Engineer: The target is an acyl-CoA thioesterase from Croceimicrobium.
Target sequence: MIVHEIPKIVEAKDLDDLNHVNNVVYLQWVQDVASSHWFSRAGKNTGVIWVVRKHEIEYLAPAHLGDELSLRTWVESMEGLTSLRKVEILRGTEVICCCTSQWIMLDAKSFRPRRISPELAALFIEQS
Starting binder: SSFRMIIKIRDYDGKRYTIEFDYDPETGKFEVKVNGEDVEVLERDPFTVKVKIGDQDLLFFLFLN

A model of the two together, with the target as the first chain:
């Protein structure tokens, strides 16, 4: 399991008028860590783009101003045209949010679905 | 042919939300619904859409590149 992780400190801009992190802001963080992982492993000018088909997100506990969070992600599978990505958001050892996402790989020029090569999958999935 | 994305959310108090994005590139029509009700689309470009949900403006990536 190749895990990517970035820090997030909850800032005032992340809060709603009730001083709680708005539930949909977690989805923005899910997308941020997915993007960070993709670029860290694949780089730029890959010739592909990803379109999200589905996010399933579960909010387990609220986050508050000044919380020091870890955004963790890994790719659980890459088969055919589809990547299954997991995200966890942690405060210390407590998972406060988890998400499963389905992404479809497209050719960047034609926007047609494109098969995920073994070489690309190896950047995100441990081989055994 | 239209593009559809679904986001399913389960809140920590047990409430559930479904956000549906429906985009028709032939007409340029773009709709976002939260639990079946239309919400305001503020901006979009080919790769992203910004919507207002409650008091928050949220940016969604339709594509990563």
């Amino acid at each position: 399991m190749i895990v990517h992780e970035i820090p997030k400190i909850v800032e005032a801009k992340d809060l709603d008028d009730l001083n709680h992190v708005n539930n949909v802001v977690y989805l923005q963080w899910v997308q941020d860590v997915a993007s960070s992982h993709w670029f860290s492993r694949a780089g730029k000018n890959t010739g592909v783009i990803w379109v999200v088909r589905k996010h399933e997100i579960e909010y387990l506990a609220p986050a508050h101003l000044g919380d020091e969070l870890s955004l963790r992600t890994w790719v659980e599978s890459m088969e055919g045209l589809t990547s299954l990505r997991k995200v966890e958001i942690l405060r210390g050892t407590e998972v406060i949010c988890c998400c499963t996402s389905q992404w479809i790989m497209l050719d960047a020029k034609s926007f047609r679905p494109r098969r995920i090569s073994p070489e690309l999958a190896a950047l995100f999935i441990e081989q055994s | 042919s239209s593009f559809r994305m679904i986001i399913k959310i389960r809140d920590y108090d047990g409430k559930r939300y479904t956000i549906e994005f429906d985009y028709d590139p032939e007409t340029g029509k773009f709709e976002v619904k939260v639990n079946g009700e239309d919400v305001e689309v503020l901006e979009r470009d080919p790769f992203t859409v910004k919507v207002k949900i409650g008091d928050q403006d949220l940016l969604f990536f339709l594509f990563l590149n």
Where is the site?

Analyst: It spans the target's strand from I49 to Y59, the following loop, and a helical face including V24, L27 and Q31. All structures and outcomes here are a model's predictions, not laboratory measurements.

Engineer: The first step mutates two binder loop residues: Y to M at position 12, beside target Y59 through P62, and L to F at 64, against target A34, S35, W50 and W103. Is that an upgrade?

Analyst: No, it's predicted to be a sideways move, so the start remains the working design. M12 loses a backbone hydrogen bond to target Y59, while F64 adds target W38. Both spots seem to tolerate another hydrophobic residue.

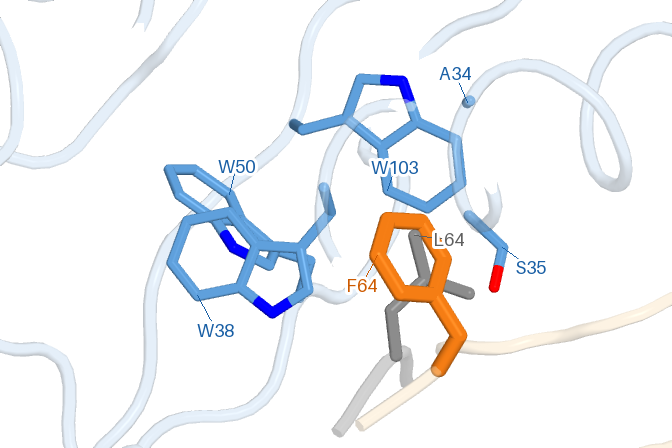
L to F at binder position 64 near target A34, S35, W38, W50 and W103, with the old side chain gray, the new orange and target residues blue. Dashes in these pictures mark polar contacts in a single prediction; a bond that most other predictions lack is treated as absent in the text.

Engineer: Take F to I at position 63, a loop residue touching target I49, V51 and L106. Weaker or stronger?

Analyst: Apparently neither in the model, so F63 stays. Isoleucine trades those contacts for a backbone hydrogen bond to target Q31, suggesting the ring is dispensable.

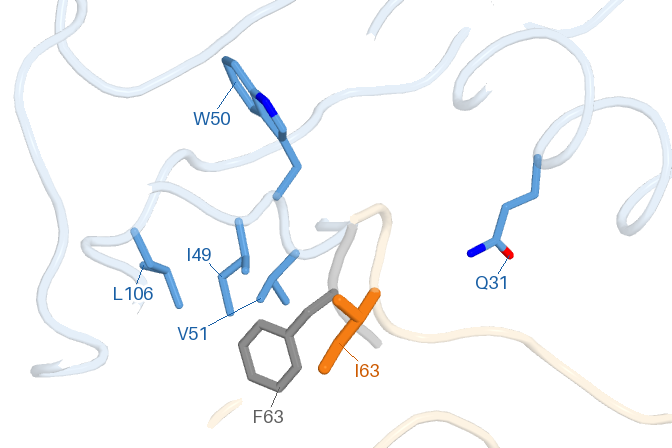
F to I at binder position 63, with target Q31, I49, W50, V51 and L106.

Engineer: Next come R to V at position 10, D to E at 57, F to L at 60 and F to D at 61. R10 lies along target I57 to Y59, D57 has no lasting contact, and F60 and F61 meet target L27 and Q31. Is binding impaired?

Analyst: Yes, severely, the prediction says, and we drop them. The model cannot place the binder reliably. Swapping a ring for a charge against the helix may be costly, but no mutation is isolated.

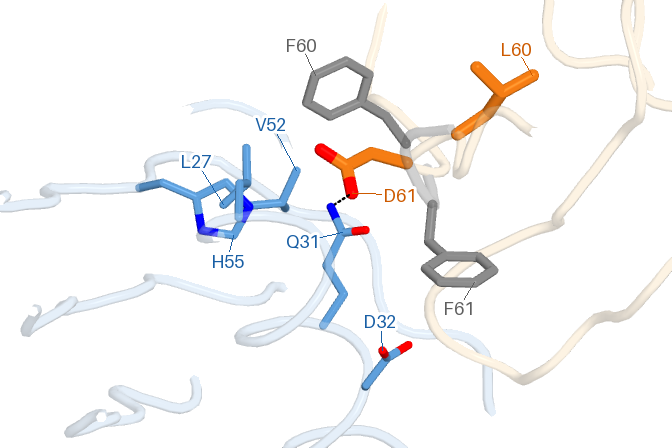
F to D at binder position 61 and F to L at 60, with target L27, Q31, D32, V52 and H55.

Engineer: Is I to V at position 7, in the first strand against target L27 and H55, an upgrade?

Analyst: No, computed binding is level, and I7 stays. The shorter valine keeps target H55 but loses L27. New contacts from binder Q56 and L58 to target N23 may compensate.

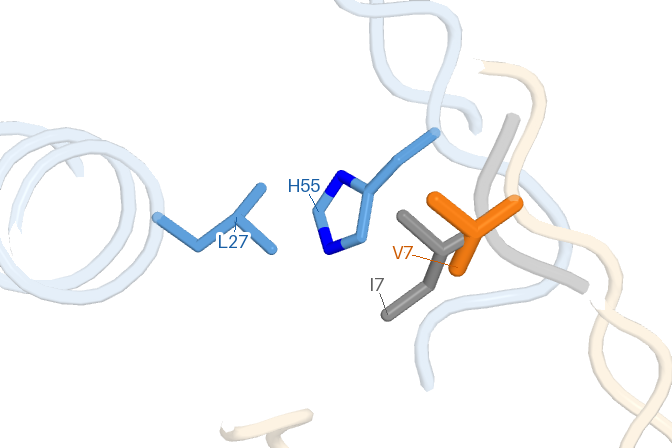
I to V at binder position 7, with target L27 and H55.

Engineer: R10 hydrogen-bonds through its backbone to target I57 and Y59 and rests against E58. Does R to W at position 10 make a weaker or stronger partner?

Analyst: Weaker, by prediction, so arginine stays. Tryptophan keeps the same contacts; the likely cost is losing a positive charge beside the target's acidic E58.

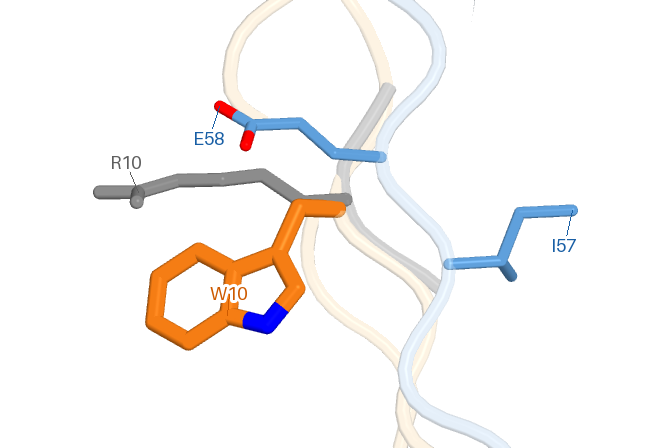
R to W at binder position 10, with target I57 and E58.

Engineer: Consider I to V at position 53, touching target V24, with L to Q at 59, which grazes target Q28 and Q31. Is binding impaired?

Analyst: No, it's predicted to be preserved, and we keep the working design. V53 loses its contact, while binder Q59 only brushes target V24 and Q28. Both positions look peripheral.

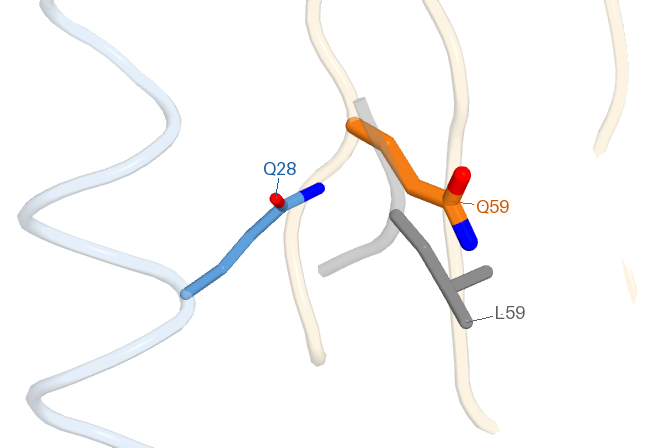
L to Q at binder position 59, with target Q28.

Engineer: Is L to Y at position 58, in the sixth strand against target V24, an upgrade?

Analyst: Yes, a predicted upgrade, and it becomes the working design. Tyrosine keeps target V24 and reaches N22, while binder Y12 gains a hydrogen bond to target H20. A larger ring with a polar tip plausibly suits this partly polar surface.

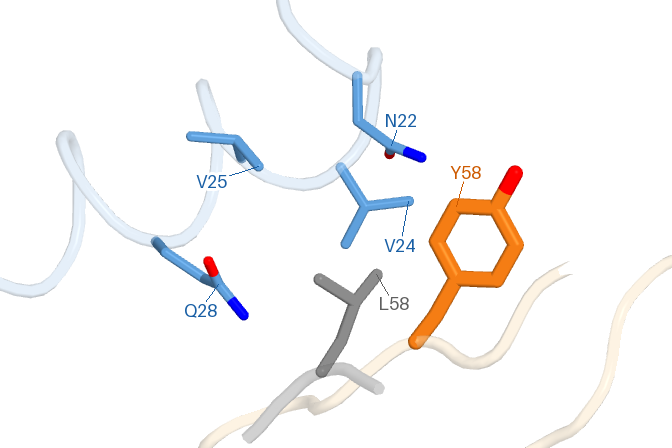
L to Y at binder position 58, with target N22, V24, V25 and Q28.

Engineer: Now L to I at position 59 and L to R at 62, whose backbones hydrogen-bond to target Q28 and V52 respectively. Weaker or stronger?

Analyst: Weaker, it appears from the model, so neither is kept. Both bonds disappear, and binder F63 loses target F111. Arginine may fit poorly beside the nonpolar V52, though isoleucine could share the blame.

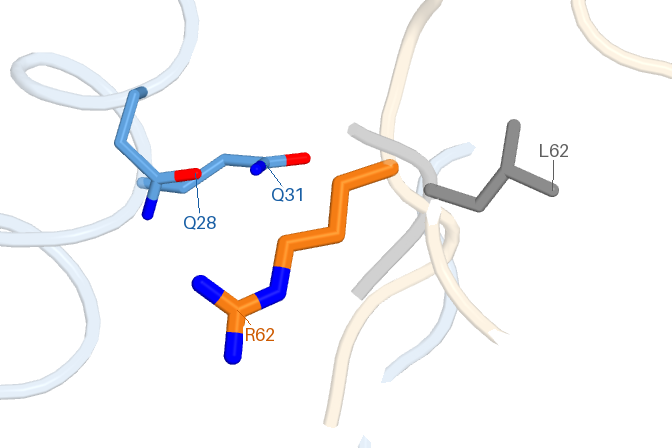
L to R at binder position 62, with target Q28 and Q31 and the old binder overlaid on the new pose.

Engineer: Try Y to F at position 12 with L to F at 62. Y12 hydrogen-bonds to target H20 and Y59 and covers the adjoining loop; L62 pairs with target V52. Is binding impaired?

Analyst: Not at all; predicted binding is enhanced, and both carry forward. F12 keeps the loop contacts without those hydrogen bonds, F62 keeps its pairing, and binder L64 gains contact with target W50. Nonpolar rings may fit better, but the credit can't be divided.

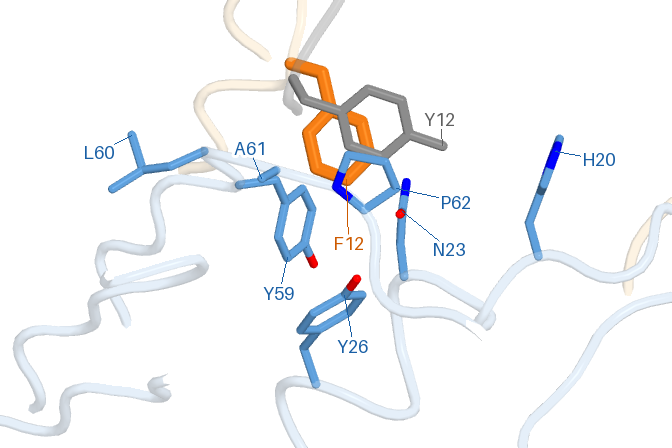
Y to F at binder position 12, with target H20, N23, Y26 and Y59 through P62.

Engineer: What about R to E at position 10, currently salt-bridged to target E58, plus Y to F at 58, against target V24? An upgrade?

Analyst: No, a large predicted downgrade, which we discard. E10 keeps its backbone bonds but puts a negative charge beside target E58, while F58 touches target N23 and V24. Repulsion fits the earlier tryptophan result, although the lost hydroxyl may also matter.

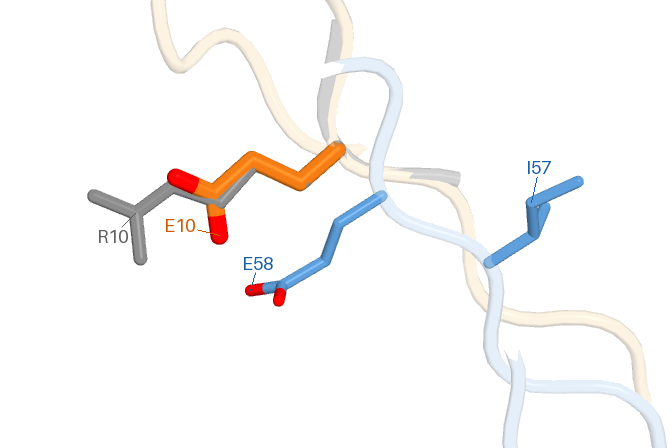
R to E at binder position 10, with target I57 and E58.

Engineer: Next are R to Y at position 4, skimming target V52 and R53, and D to K at 45, which has no stable contact. Weaker or stronger?

Analyst: Stronger, the model suggests, and both are adopted. Neither new residue engages the target much, so direct contacts don't explain it. Elsewhere, binder F47 replaces F3 and F63 against target V51, F3 reaches target L106, and I6 meets target K54.

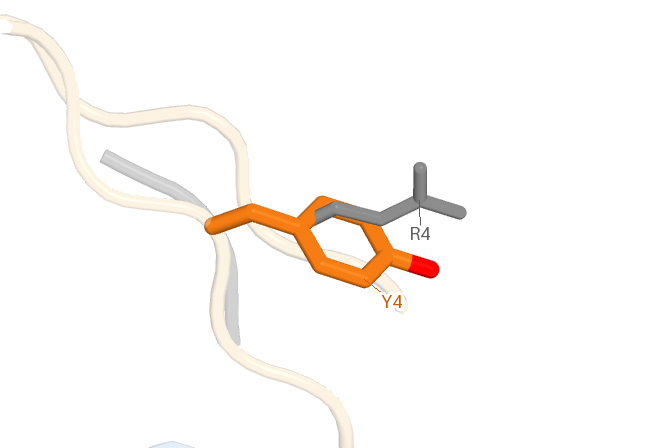
R to Y at binder position 4, with no target residue near enough to draw.

Engineer: Suppose we restore Y to R at position 4, F to Y at 12, Y to L at 58 and F to L at 62. Currently Y4 grazes target R53, F12 covers target Y26 and the loop, Y58 touches target N22 and V24, and F62 meets target V52. Is binding impaired?

Analyst: Yes, heavily in the prediction, so the working design stands. Backbone bonds return at positions 4 and 12, but target Y26, N22 and the V52 pairing slip away. Only K45 now differs from the start, so it seems insufficient alone.

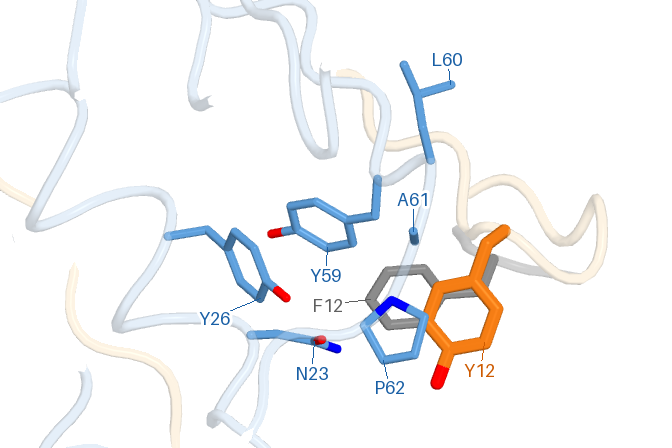
F to Y at binder position 12, with target N23, Y26 and Y59 through P62.

Engineer: From those same contacts, is F to W at position 12 with F to V at 62 an upgrade?

Analyst: No, computed binding falls sharply, and both phenylalanines stay. W12 retains its neighbours and adds a backbone bond to target Y59, but binder V62 loses its pairing with target V52. That loss is the likelier cause, though not isolated.

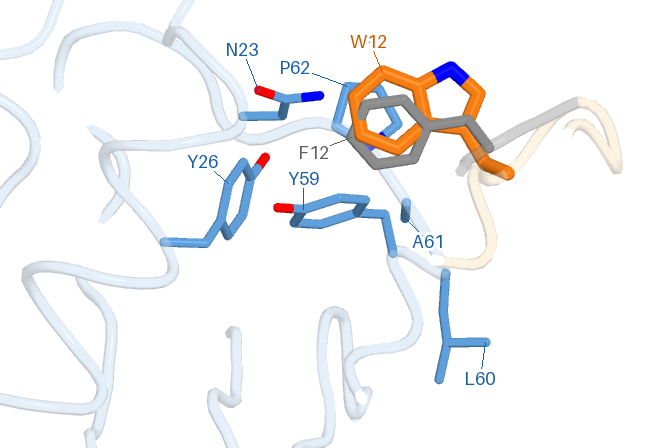
F to W at binder position 12, with target N23, Y26 and Y59 through P62.

Engineer: Take I to Y at position 6, which pairs with target R53 and H55 and touches K54, plus F to W at 62, against target V52. Weaker or stronger?

Analyst: Much weaker, as modelled, so neither is retained. The backbone bonds survive, but W62 lacks phenylalanine's packing against target V52, and binder F3 and K8 lose target L106 and K54. Either larger ring might disturb the fit.

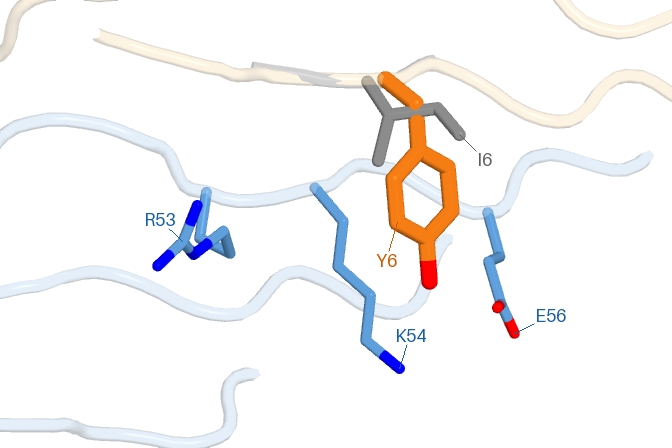
I to Y at binder position 6, with target R53, K54 and E56.

Engineer: Now K to Y at position 8, D to E at 57, F to M at 61 and F to I at 63. K8 lies against target K54 and E56, D57 makes no persistent contact, F61 meets target Q28 and Q31, and F63 brushes target Q31, W50, V51 and W103. Is binding impaired?

Analyst: Not at all; it's expected to be enhanced, and this becomes the working design. Y8 keeps lysine's contacts without a like charge beside target K54, a plausible but unisolated benefit. Binder E57 stays clear, M61 grazes target Q31, and I63 hydrogen-bonds to Q31 and touches target I49.

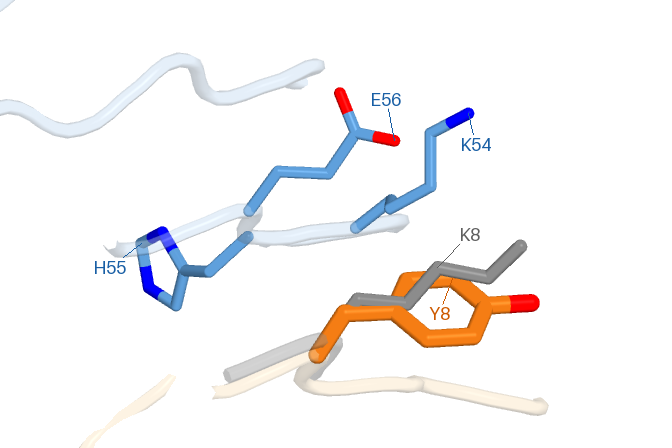
K to Y at binder position 8, with target K54, H55 and E56.

Engineer: Is I to M at position 6 with I to Q at 9 an upgrade? I6 pairs with target R53 and H55; I9 nestles against target I57 and Y59.

Analyst: No, a steep predicted downgrade, and both isoleucines stay. The pose shifts: both positions lose their contacts, and binder G14 and Y17 pair with the target strand instead. Strand-favoring hydrophobic residues probably help hold the alignment.

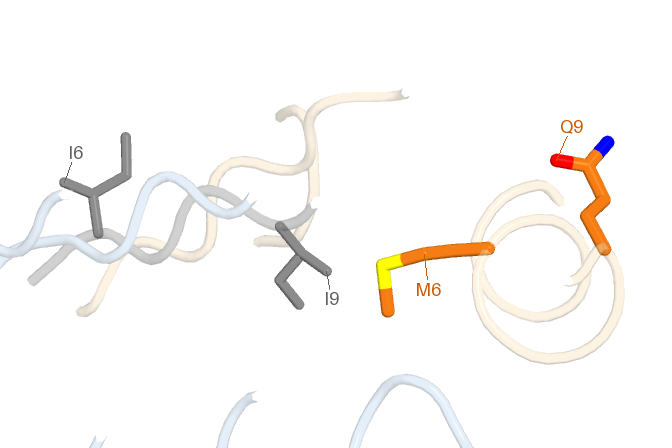
I to M at binder position 6 and I to Q at 9, with the old binder overlaid on the new pose and no target residue near enough to draw.

Engineer: Consider Y to S at position 8, against target K54 and E56, with L to I at 64, among target A34, S35, W50 and W103. Weaker or stronger?

Analyst: Apparently neither in the prediction, so neither is adopted. S8 keeps its backbone bonds but loses target K54, while I64 adds target W38 and F39. Unless these offset, position 8 doesn't need a ring.

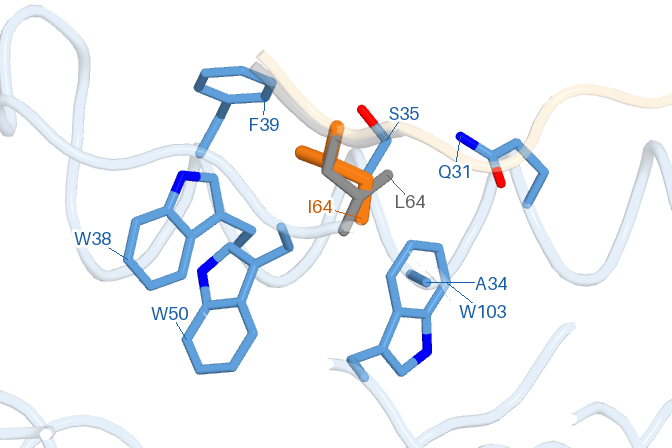
L to I at binder position 64, with target Q31, A34, S35, W38, F39, W50 and W103.

Engineer: Which design is best overall?

Analyst: The one carrying Y4, Y8, F12, K45, E57, Y58, M61, F62 and I63, with a confidently modelled interface and far better predicted binding than the start.
Its sequence: SSFYMIIYIRDFDGKRYTIEFDYDPETGKFEVKVNGEDVEVLERKPFTVKVKIGDQEYLFMFILN

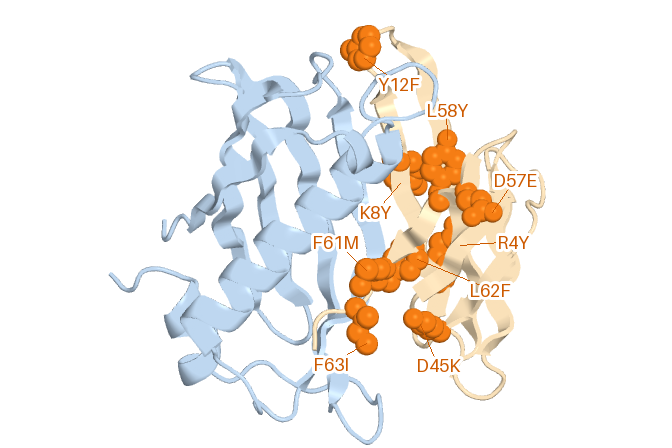
The final complex, with the target pale blue, the binder pale orange and side chains differing from the start as orange spheres.

Engineer: So what does this target want?

Analyst: The predictions favor a binder strand, positions 6 to 10, paired with target R53 through Y59. It does best with isoleucine at 6 and 9, an uncharged residue at 8 near target K54, and arginine at 10 beside target E58. They also favor phenylalanine at 12 over the target's loop, tyrosine at 58 and phenylalanine at 60 against the helix, phenylalanine at 62 by target V52, and a hydrophobic residue at 64 near target W103.

They argue against losing the positive charge at 10, putting a polar residue at 9, or replacing F62 with something smaller, bulkier or charged. Only Y58's gain and R10's advantage over tryptophan come from single mutations; the other preferences are inferred from contacts and combined changes.